Q: What is the target, and where is its site?

A: It is a DinB family protein from Deinococcus. The site spans helices and neighbouring loops, mixing aromatic, aliphatic and acidic side chains.

Q: The target sequence is MTADFAPTPEAWARALRIEPQPIFSPMIGVLVEMLNYARLTTLTAVEGLSRSELDITYDDFPHSVAMLLGHLAATERAYQHLSFEGQDPFAGDVPDYDRYLGAMTFGEHGLVVRGHEPEALLSELAEVRAATLAELARRDDAWLSRRLTLPEMTDMNHHWIWFHVMEEELGHRRQIRLLREAMVRAQAGSS

The starting design, a 92-residue minibinder, is SDLTYSQKLELNLLAERVVAQINKQLAKDPDNEELKRARSRLRYLMHQALSADDYFNPEELMNEIEKAMDITPNIDPAVKEAVEKGIAKLRQ

Here is the predicted structure of the unmutated complex.
Amino acid sequence: MTADFAPTPEAWARALRIEPQPIFSPMIGVLVEMLNYARLTTLTAVEGLSRSELDITYDDFPHSVAMLLGHLAATERAYQHLSFEGQDPFAGDVPDYDRYLGAMTFGEHGLVVRGHEPEALLSELAEVRAATLAELARRDDAWLSRRLTLPEMTDMNHHWIWFHVMEEELGHRRQIRLLREAMVRAQAGSS
Amino acid sequence: SDLTYSQKLELNLLAERVVAQINKQLAKDPDNEELKRARSRLRYLMHQALSADDYFNPEELMNEIEKAMDITPNIDPAVKEAVEKGIAKLRQ
Repeated sequence: MTADFAPTPEAWARALRIEPQPIFSPMIGVLVEMLNYARLTTLTAVEGLSRSELDITYDDFPHSVAMLLGHLAATERAYQHLSFEGQDPFAGDVPDYDRYLGAMTFGEHGLVVRGHEPEALLSELAEVRAATLAELARRDDAWLSRRLTLPEMTDMNHHWIWFHVMEEELGHRRQIRLLREAMVRAQAGSS
Repeated sequence: SDLTYSQKLELNLLAERVVAQINKQLAKDPDNEELKRARSRLRYLMHQALSADDYFNPEELMNEIEKAMDITPNIDPAVKEAVEKGIAKLRQ
């Protein structure tokens, strides 16, 4: 039941204010509020979609809403390994690699996200996010600004990674909205 | 230059075929660090194709596919030929 994940009126009433909670370092707290806003828009975008609607694809965009939600969870998990644990998530030696990396890179030959109840997909997003927030609460702004030390990845710092997680979610949320518009058009094509 | 979304997916499929060949070789030679690095590089660029349109460089992924094929022992010649043809088509 997606109603358990639907944004509350209280969440929307404060959505336009970035008000960092005291448990986070100041810059991390700003970033967390931005991540929360992006998640709010994702949850609103998928509200009311049925199991079958989550799996609909179109020839010119063969990624379903379900695949996009799976991709968001997998991407955030991969950046947890990279940012919090200093592990290359693409090396194939991290926990749950096949579960997450296949969803990140391509649908047909990786993990194909299909046939899931909406609650299962949203619960996974929430579980991954809770782990992110727990780790961010243990860090400070000095860590946030620090560049990565893994070879070939030292151009990034932790601040950019967690900004990028938000950036990907907003972009894919727009794709979800376009898929919903396509569903409406397909339903309207009969008289 | 820019690829369409369908062309990016086609390119990722070509990359996936090469990753599969690397995995076959790693099953026989699991400590081959050169192949592990090549696989990680391909996976990273494949992720960018789906997630980071503004940072994604299709030519970079095409070049990495070709380099990975060159260093992979016992690559299936039919796979190599199909991937080379697919890259040539996308470069047009």

How are variants judged?

A: Structures and outcomes alike are computed, not measured. Each variant is compared with the template, the best design so far. All substitutions are in the binder.

Q: Predict how glutamate in place of Arg43, leucine in place of Met46 and tyrosine in place of His47 affect target engagement.

A: Probably far weaker engagement. In the template, these helix 2 residues meet the target's Phe90 and Thr105, among others, and hydrogen-bond to its Tyr97 and Glu168. The variant cannot be placed reliably, and no single substitution can be blamed.

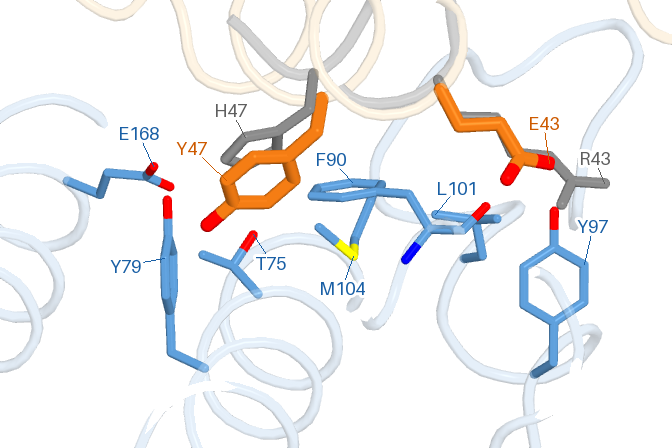
Tyrosine in place of His47 and glutamate in place of Arg43, overlaid on the template's pose near target Phe90 and Glu168, with old side chains gray, new ones orange and target residues blue. Each close-up shows one of several predicted models, with close polar atoms joined by dashes; a bond that most other predictions lack is treated as absent in the text.

Q: With tryptophan in place of Leu13, tyrosine in place of Glu16 and lysine in place of His47, which way does binding move?

A: Sharply downward, in the prediction. The two helix 1 positions have little target contact beforehand, whereas His47 lies against the target's Thr75 and Phe90. Its loss may matter most, but no dependable complex emerges to show this.

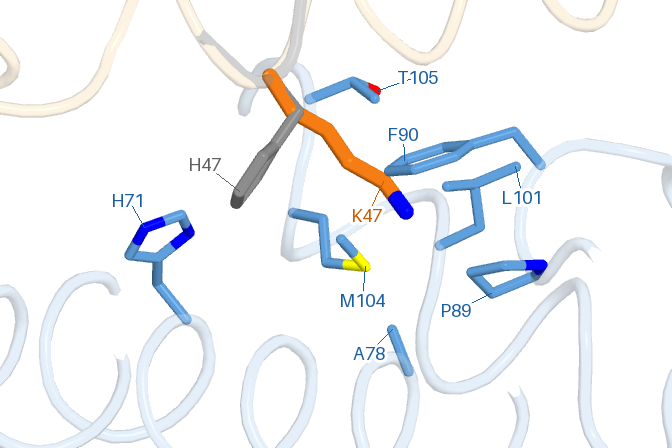
Lysine in place of His47, overlaid on the template's pose near target His71 and Phe90.

Q: Does threonine in place of Ser51 damage binding?

A: It doesn't; predicted binding is stable, and the template stays. This loop residue keeps its hydrogen bond to the target's Glu168 and loses one to His71, which therefore seems dispensable.

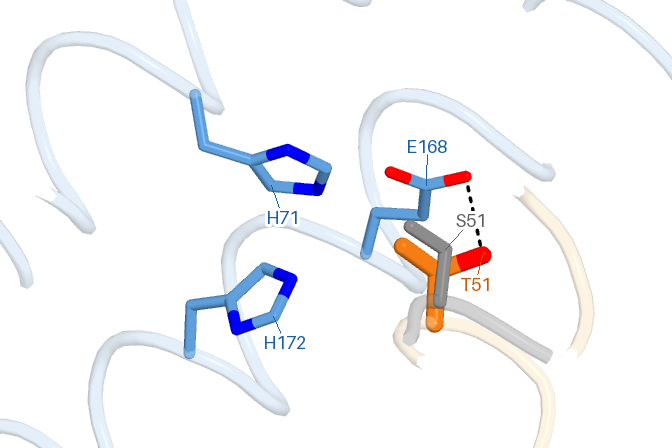
Threonine in place of Ser51, beside target His71, Glu168 and His172.

Q: What does arginine in place of His47 do to engagement?

A: It probably weakens it greatly. Histidine's ring contacts and hydrogen bond to the target's Glu168 give way to an uncertain pose. A long, charged side chain may fit poorly between the target's Thr75 and Phe90, consistent with the lysine variant.

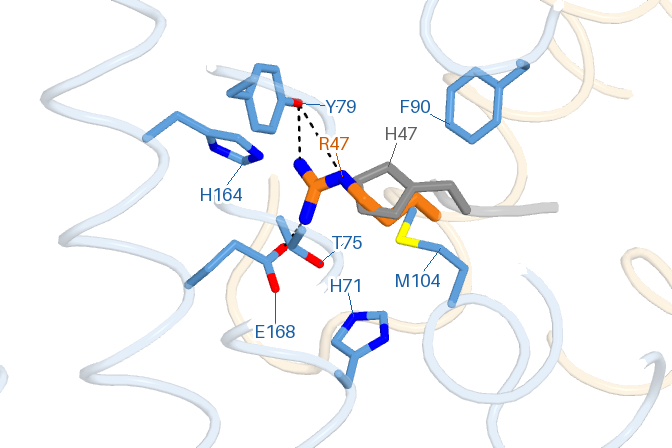
Arginine in place of His47, among target Thr75, Phe90 and Glu168.

Q: Give the direction for phenylalanine in place of Arg39, methionine in place of Tyr44 and tryptophan in place of Tyr55.

A: Downward: modelled binding deteriorates. On the template's helix 2, Arg39 hydrogen-bonds to the backbone of target Ala91 and Tyr44 rests on target Phe90; the loop residue Tyr55 only grazes the target. Without a trustworthy pose for the variant, the cause stays open.

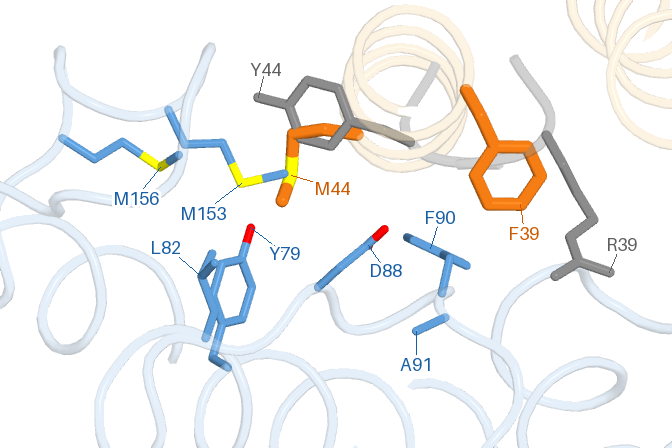
Methionine in place of Tyr44 and phenylalanine in place of Arg39, near target Phe90 and Ala91.

Q: Assess whether lysine in place of Ser6, lysine in place of Arg39 and serine in place of Asp53 harm binding.

A: They don't; predicted binding improves, and this becomes the template. Lys39 keeps the backbone hydrogen bond to target Ala91 and also leans on that residue. Lys6 in helix 1 and Ser53 in a loop now brush the target's Asp59 and Glu167, respectively. Adding positive charge and removing negative charge near these acids may help, though no substitution is isolated.

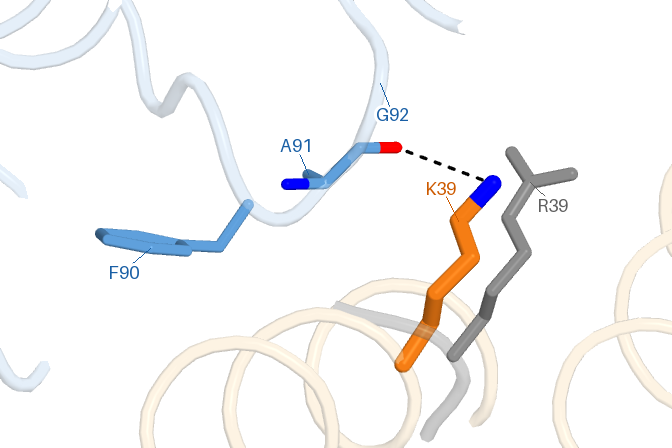
Lysine in place of Arg39, beside target Phe90, Ala91 and Gly92.

Q: Predict the consequence of alanine in place of Leu50.

A: Probably stronger engagement, so it is carried forward. Leucine at this helix 2 position touches the target's Phe106. Alanine touches both Thr105 and Phe106, and its backbone hydrogen-bonds to target His172. The smaller side chain may let the helix settle closer.

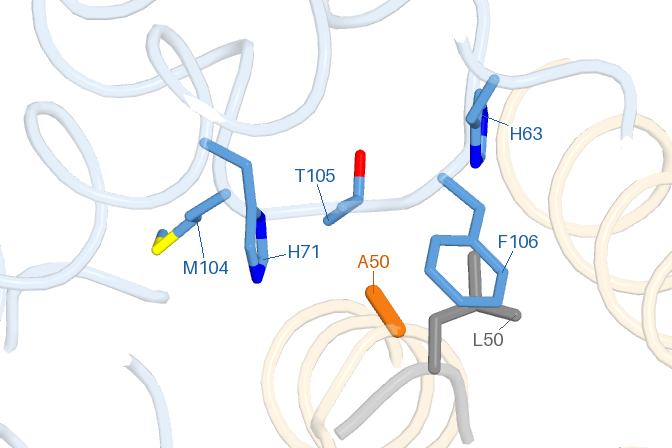
Alanine in place of Leu50, near target Thr105 and Phe106.

Q: Which way does binding go with tryptophan in place of Met46?

A: Steeply downward, as computed. Either side chain reaches from helix 2 to target Thr105, but the binder's Ala50 now loses that contact, and its Glu16 parts from target Gly107 and Glu108. The bulky ring may push the surfaces apart.

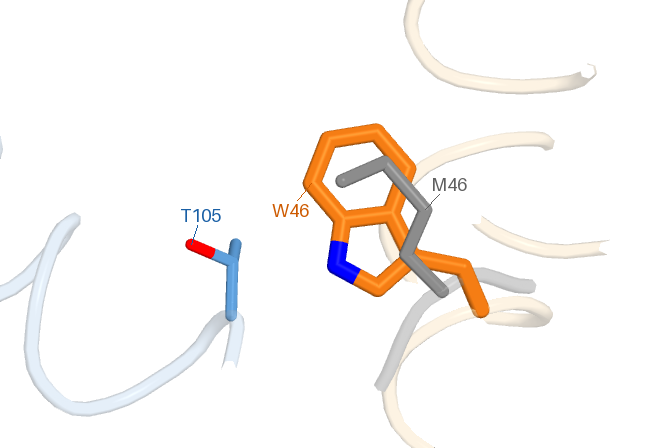
Tryptophan in place of Met46, beside target Thr105.

Q: Is proline in place of Tyr5 damaging?

A: It isn't; binding is expected to improve, and proline joins the template. Tyrosine, early in helix 1, contacts the target's Phe61, Pro62 and His63; proline keeps only Phe61. Elsewhere, binder Lys6 reaches target Pro62, Arg43 forms a salt bridge with target Asp98, and the Ser53 backbone bonds to target Glu168. Proline is often tolerated at a helix's start, and its compactness may allow better seating.

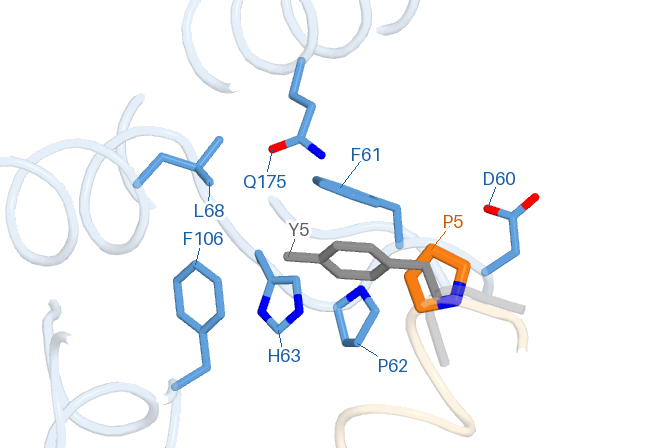
Proline in place of Tyr5, near target Phe61, Pro62 and His63.

Q: How does engagement respond to tyrosine in place of Met46?

A: It is probably much weaker. The contact with target Thr105 persists, but binder Leu9 leaves target Pro62 and His63, and Leu13 leaves target Leu111. As with tryptophan, a rigid ring replacing flexible methionine seems to disturb helix 1's fit.

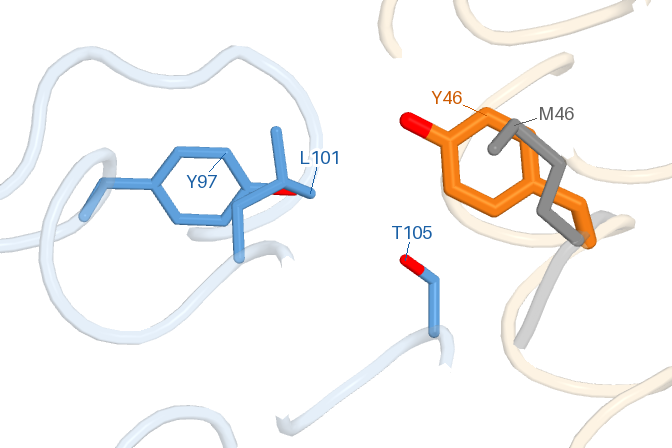
Tyrosine in place of Met46, near target Tyr97, Leu101 and Thr105.

Q: For arginine in place of Lys6, indicate the direction of any change.

A: Essentially none is predicted, so lysine stays. Both touch the target's Pro62, and arginine adds a hydrogen bond to the backbone of its Asp59 without evident benefit. Either long, positive side chain appears to suit this acidic loop.

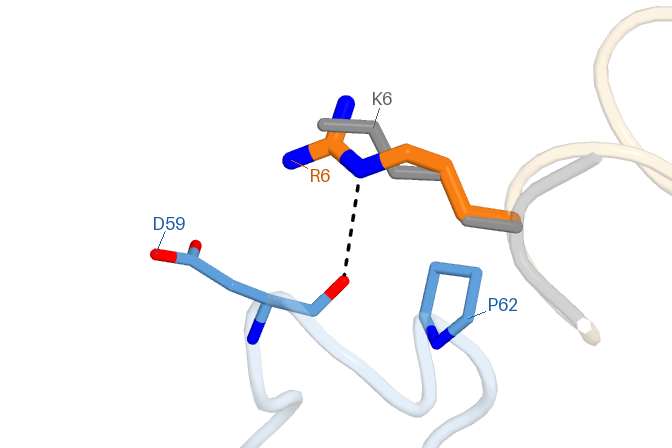
Arginine in place of Lys6, beside target Asp59 and Pro62.

Q: Does threonine in place of Ser53 hurt binding?

A: It doesn't; modelled binding holds steady, and serine remains. Threonine still lies against target Glu167 but lacks serine's hydrogen bonds to target Glu168, suggesting that those bonds are not essential.

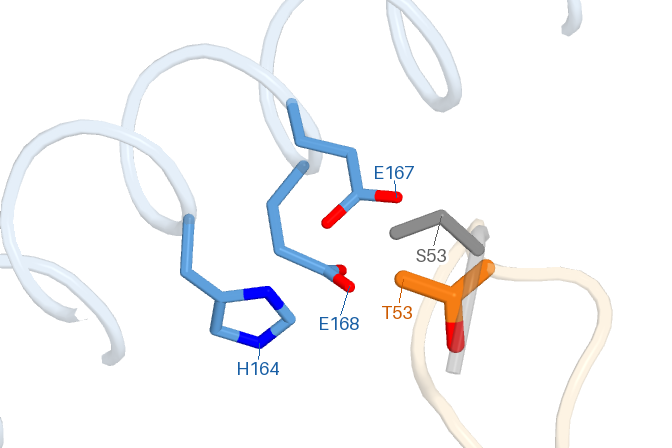
Threonine in place of Ser53, near target Glu167 and Glu168.

Q: Predict the effect of arginine in place of Lys39, phenylalanine in place of His47 and isoleucine in place of Thr72.

A: Probably stronger engagement, and all three enter the template. In the preceding template, His47 hydrogen-bonds to target Tyr79 and touches Phe90 and Met104. Phenylalanine nestles against these and the target's His71 and Thr75, plausibly filling the pocket better with its nonpolar ring. Where Lys39 by now only skims the target, the restored Arg39 forms a salt bridge with target Asp93. Loop position 72 has no lasting contact either way. The credit cannot be divided.

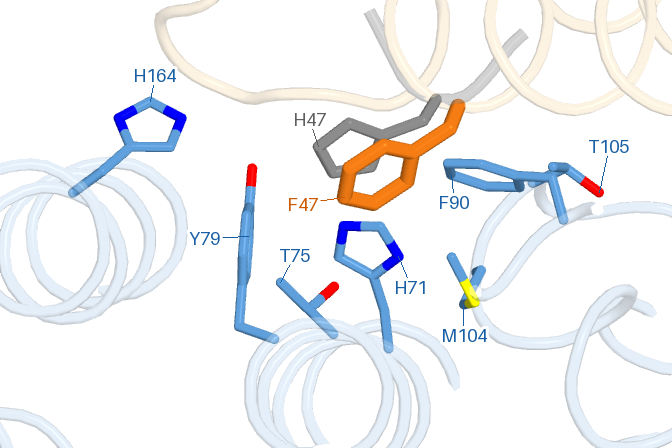
Phenylalanine in place of His47, among target His71, Thr75, Tyr79, Phe90 and Met104.

Q: In which direction does methionine in place of Ser40 shift binding?

A: Neither, by the prediction, so the template is unchanged. This helix 2 position stays against target Phe90, trading a hydrogen bond to its backbone for contact with target Asp88. The gain and loss may cancel.

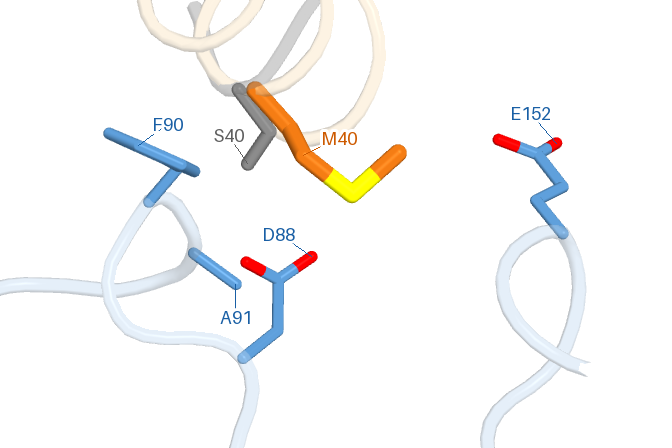
Methionine in place of Ser40, near target Asp88 and Phe90.

Q: Assess whether methionine in place of Arg43, phenylalanine in place of Tyr44 and phenylalanine in place of Ser53 damage binding.

A: They do; predicted binding suffers. Met43 and Phe44 still cover target Phe90, and Phe53 meets target Glu167 and Gly171. However, binder positions 40 and 43 lose their hydrogen bonds to the Phe90 backbone, and position 53 loses its bond to target Glu168. Nonpolar contact may not repay these combined losses, though the individual effects are unresolved.

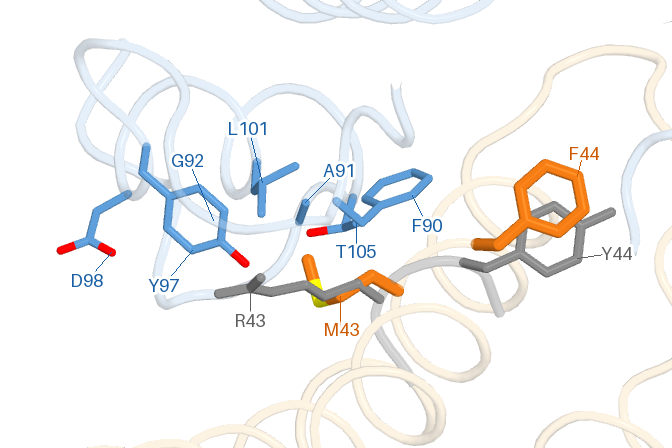
Methionine in place of Arg43 and phenylalanine in place of Tyr44, near target Phe90 and Leu101.

Q: Which design ranks highest overall?

A: The one carrying Pro5, Lys6, Phe47, Ala50, Ser53 and Ile72, with Arg39 as at the start. Its modelled interface is confident, and it is predicted to bind far better than the starting design.

Its sequence is SDLTPKQKLELNLLAERVVAQINKQLAKDPDNEELKRARSRLRYLMFQAASASDYFNPEELMNEIEKAMDIIPNIDPAVKEAVEKGIAKLRQ

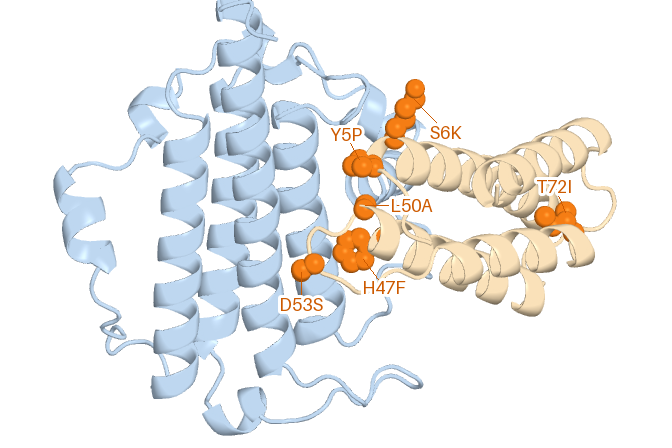
The whole final complex, with the target pale blue, the binder pale orange and side chains that differ from the start as orange spheres.

Q: What does this target want from a binder?

A: The predictions favor an interface centred on binder helix 2. Ser40, Arg43, Tyr44 and Phe47 surround target Phe90, with the first two hydrogen-bonding to its backbone. Flexible Met46 and small Ala50 suit the surface at target Thr105. On helix 1, compact Pro5 meets target Phe61, while nonpolar Leu9 and Leu13 cover target Leu111. Positive Lys6 and Arg39 pair with target Asp59 and Asp93, and position 53 accepts a small, neutral side chain, although these choices and Phe47 improve the prediction only as parts of combined changes.

The predictions argue most clearly against large aromatic rings at binder position 46 and arginine at 47. More tentatively, they disfavor lysine or tyrosine at 47 and replacing Arg43 or Tyr44, all seen only alongside other substitutions.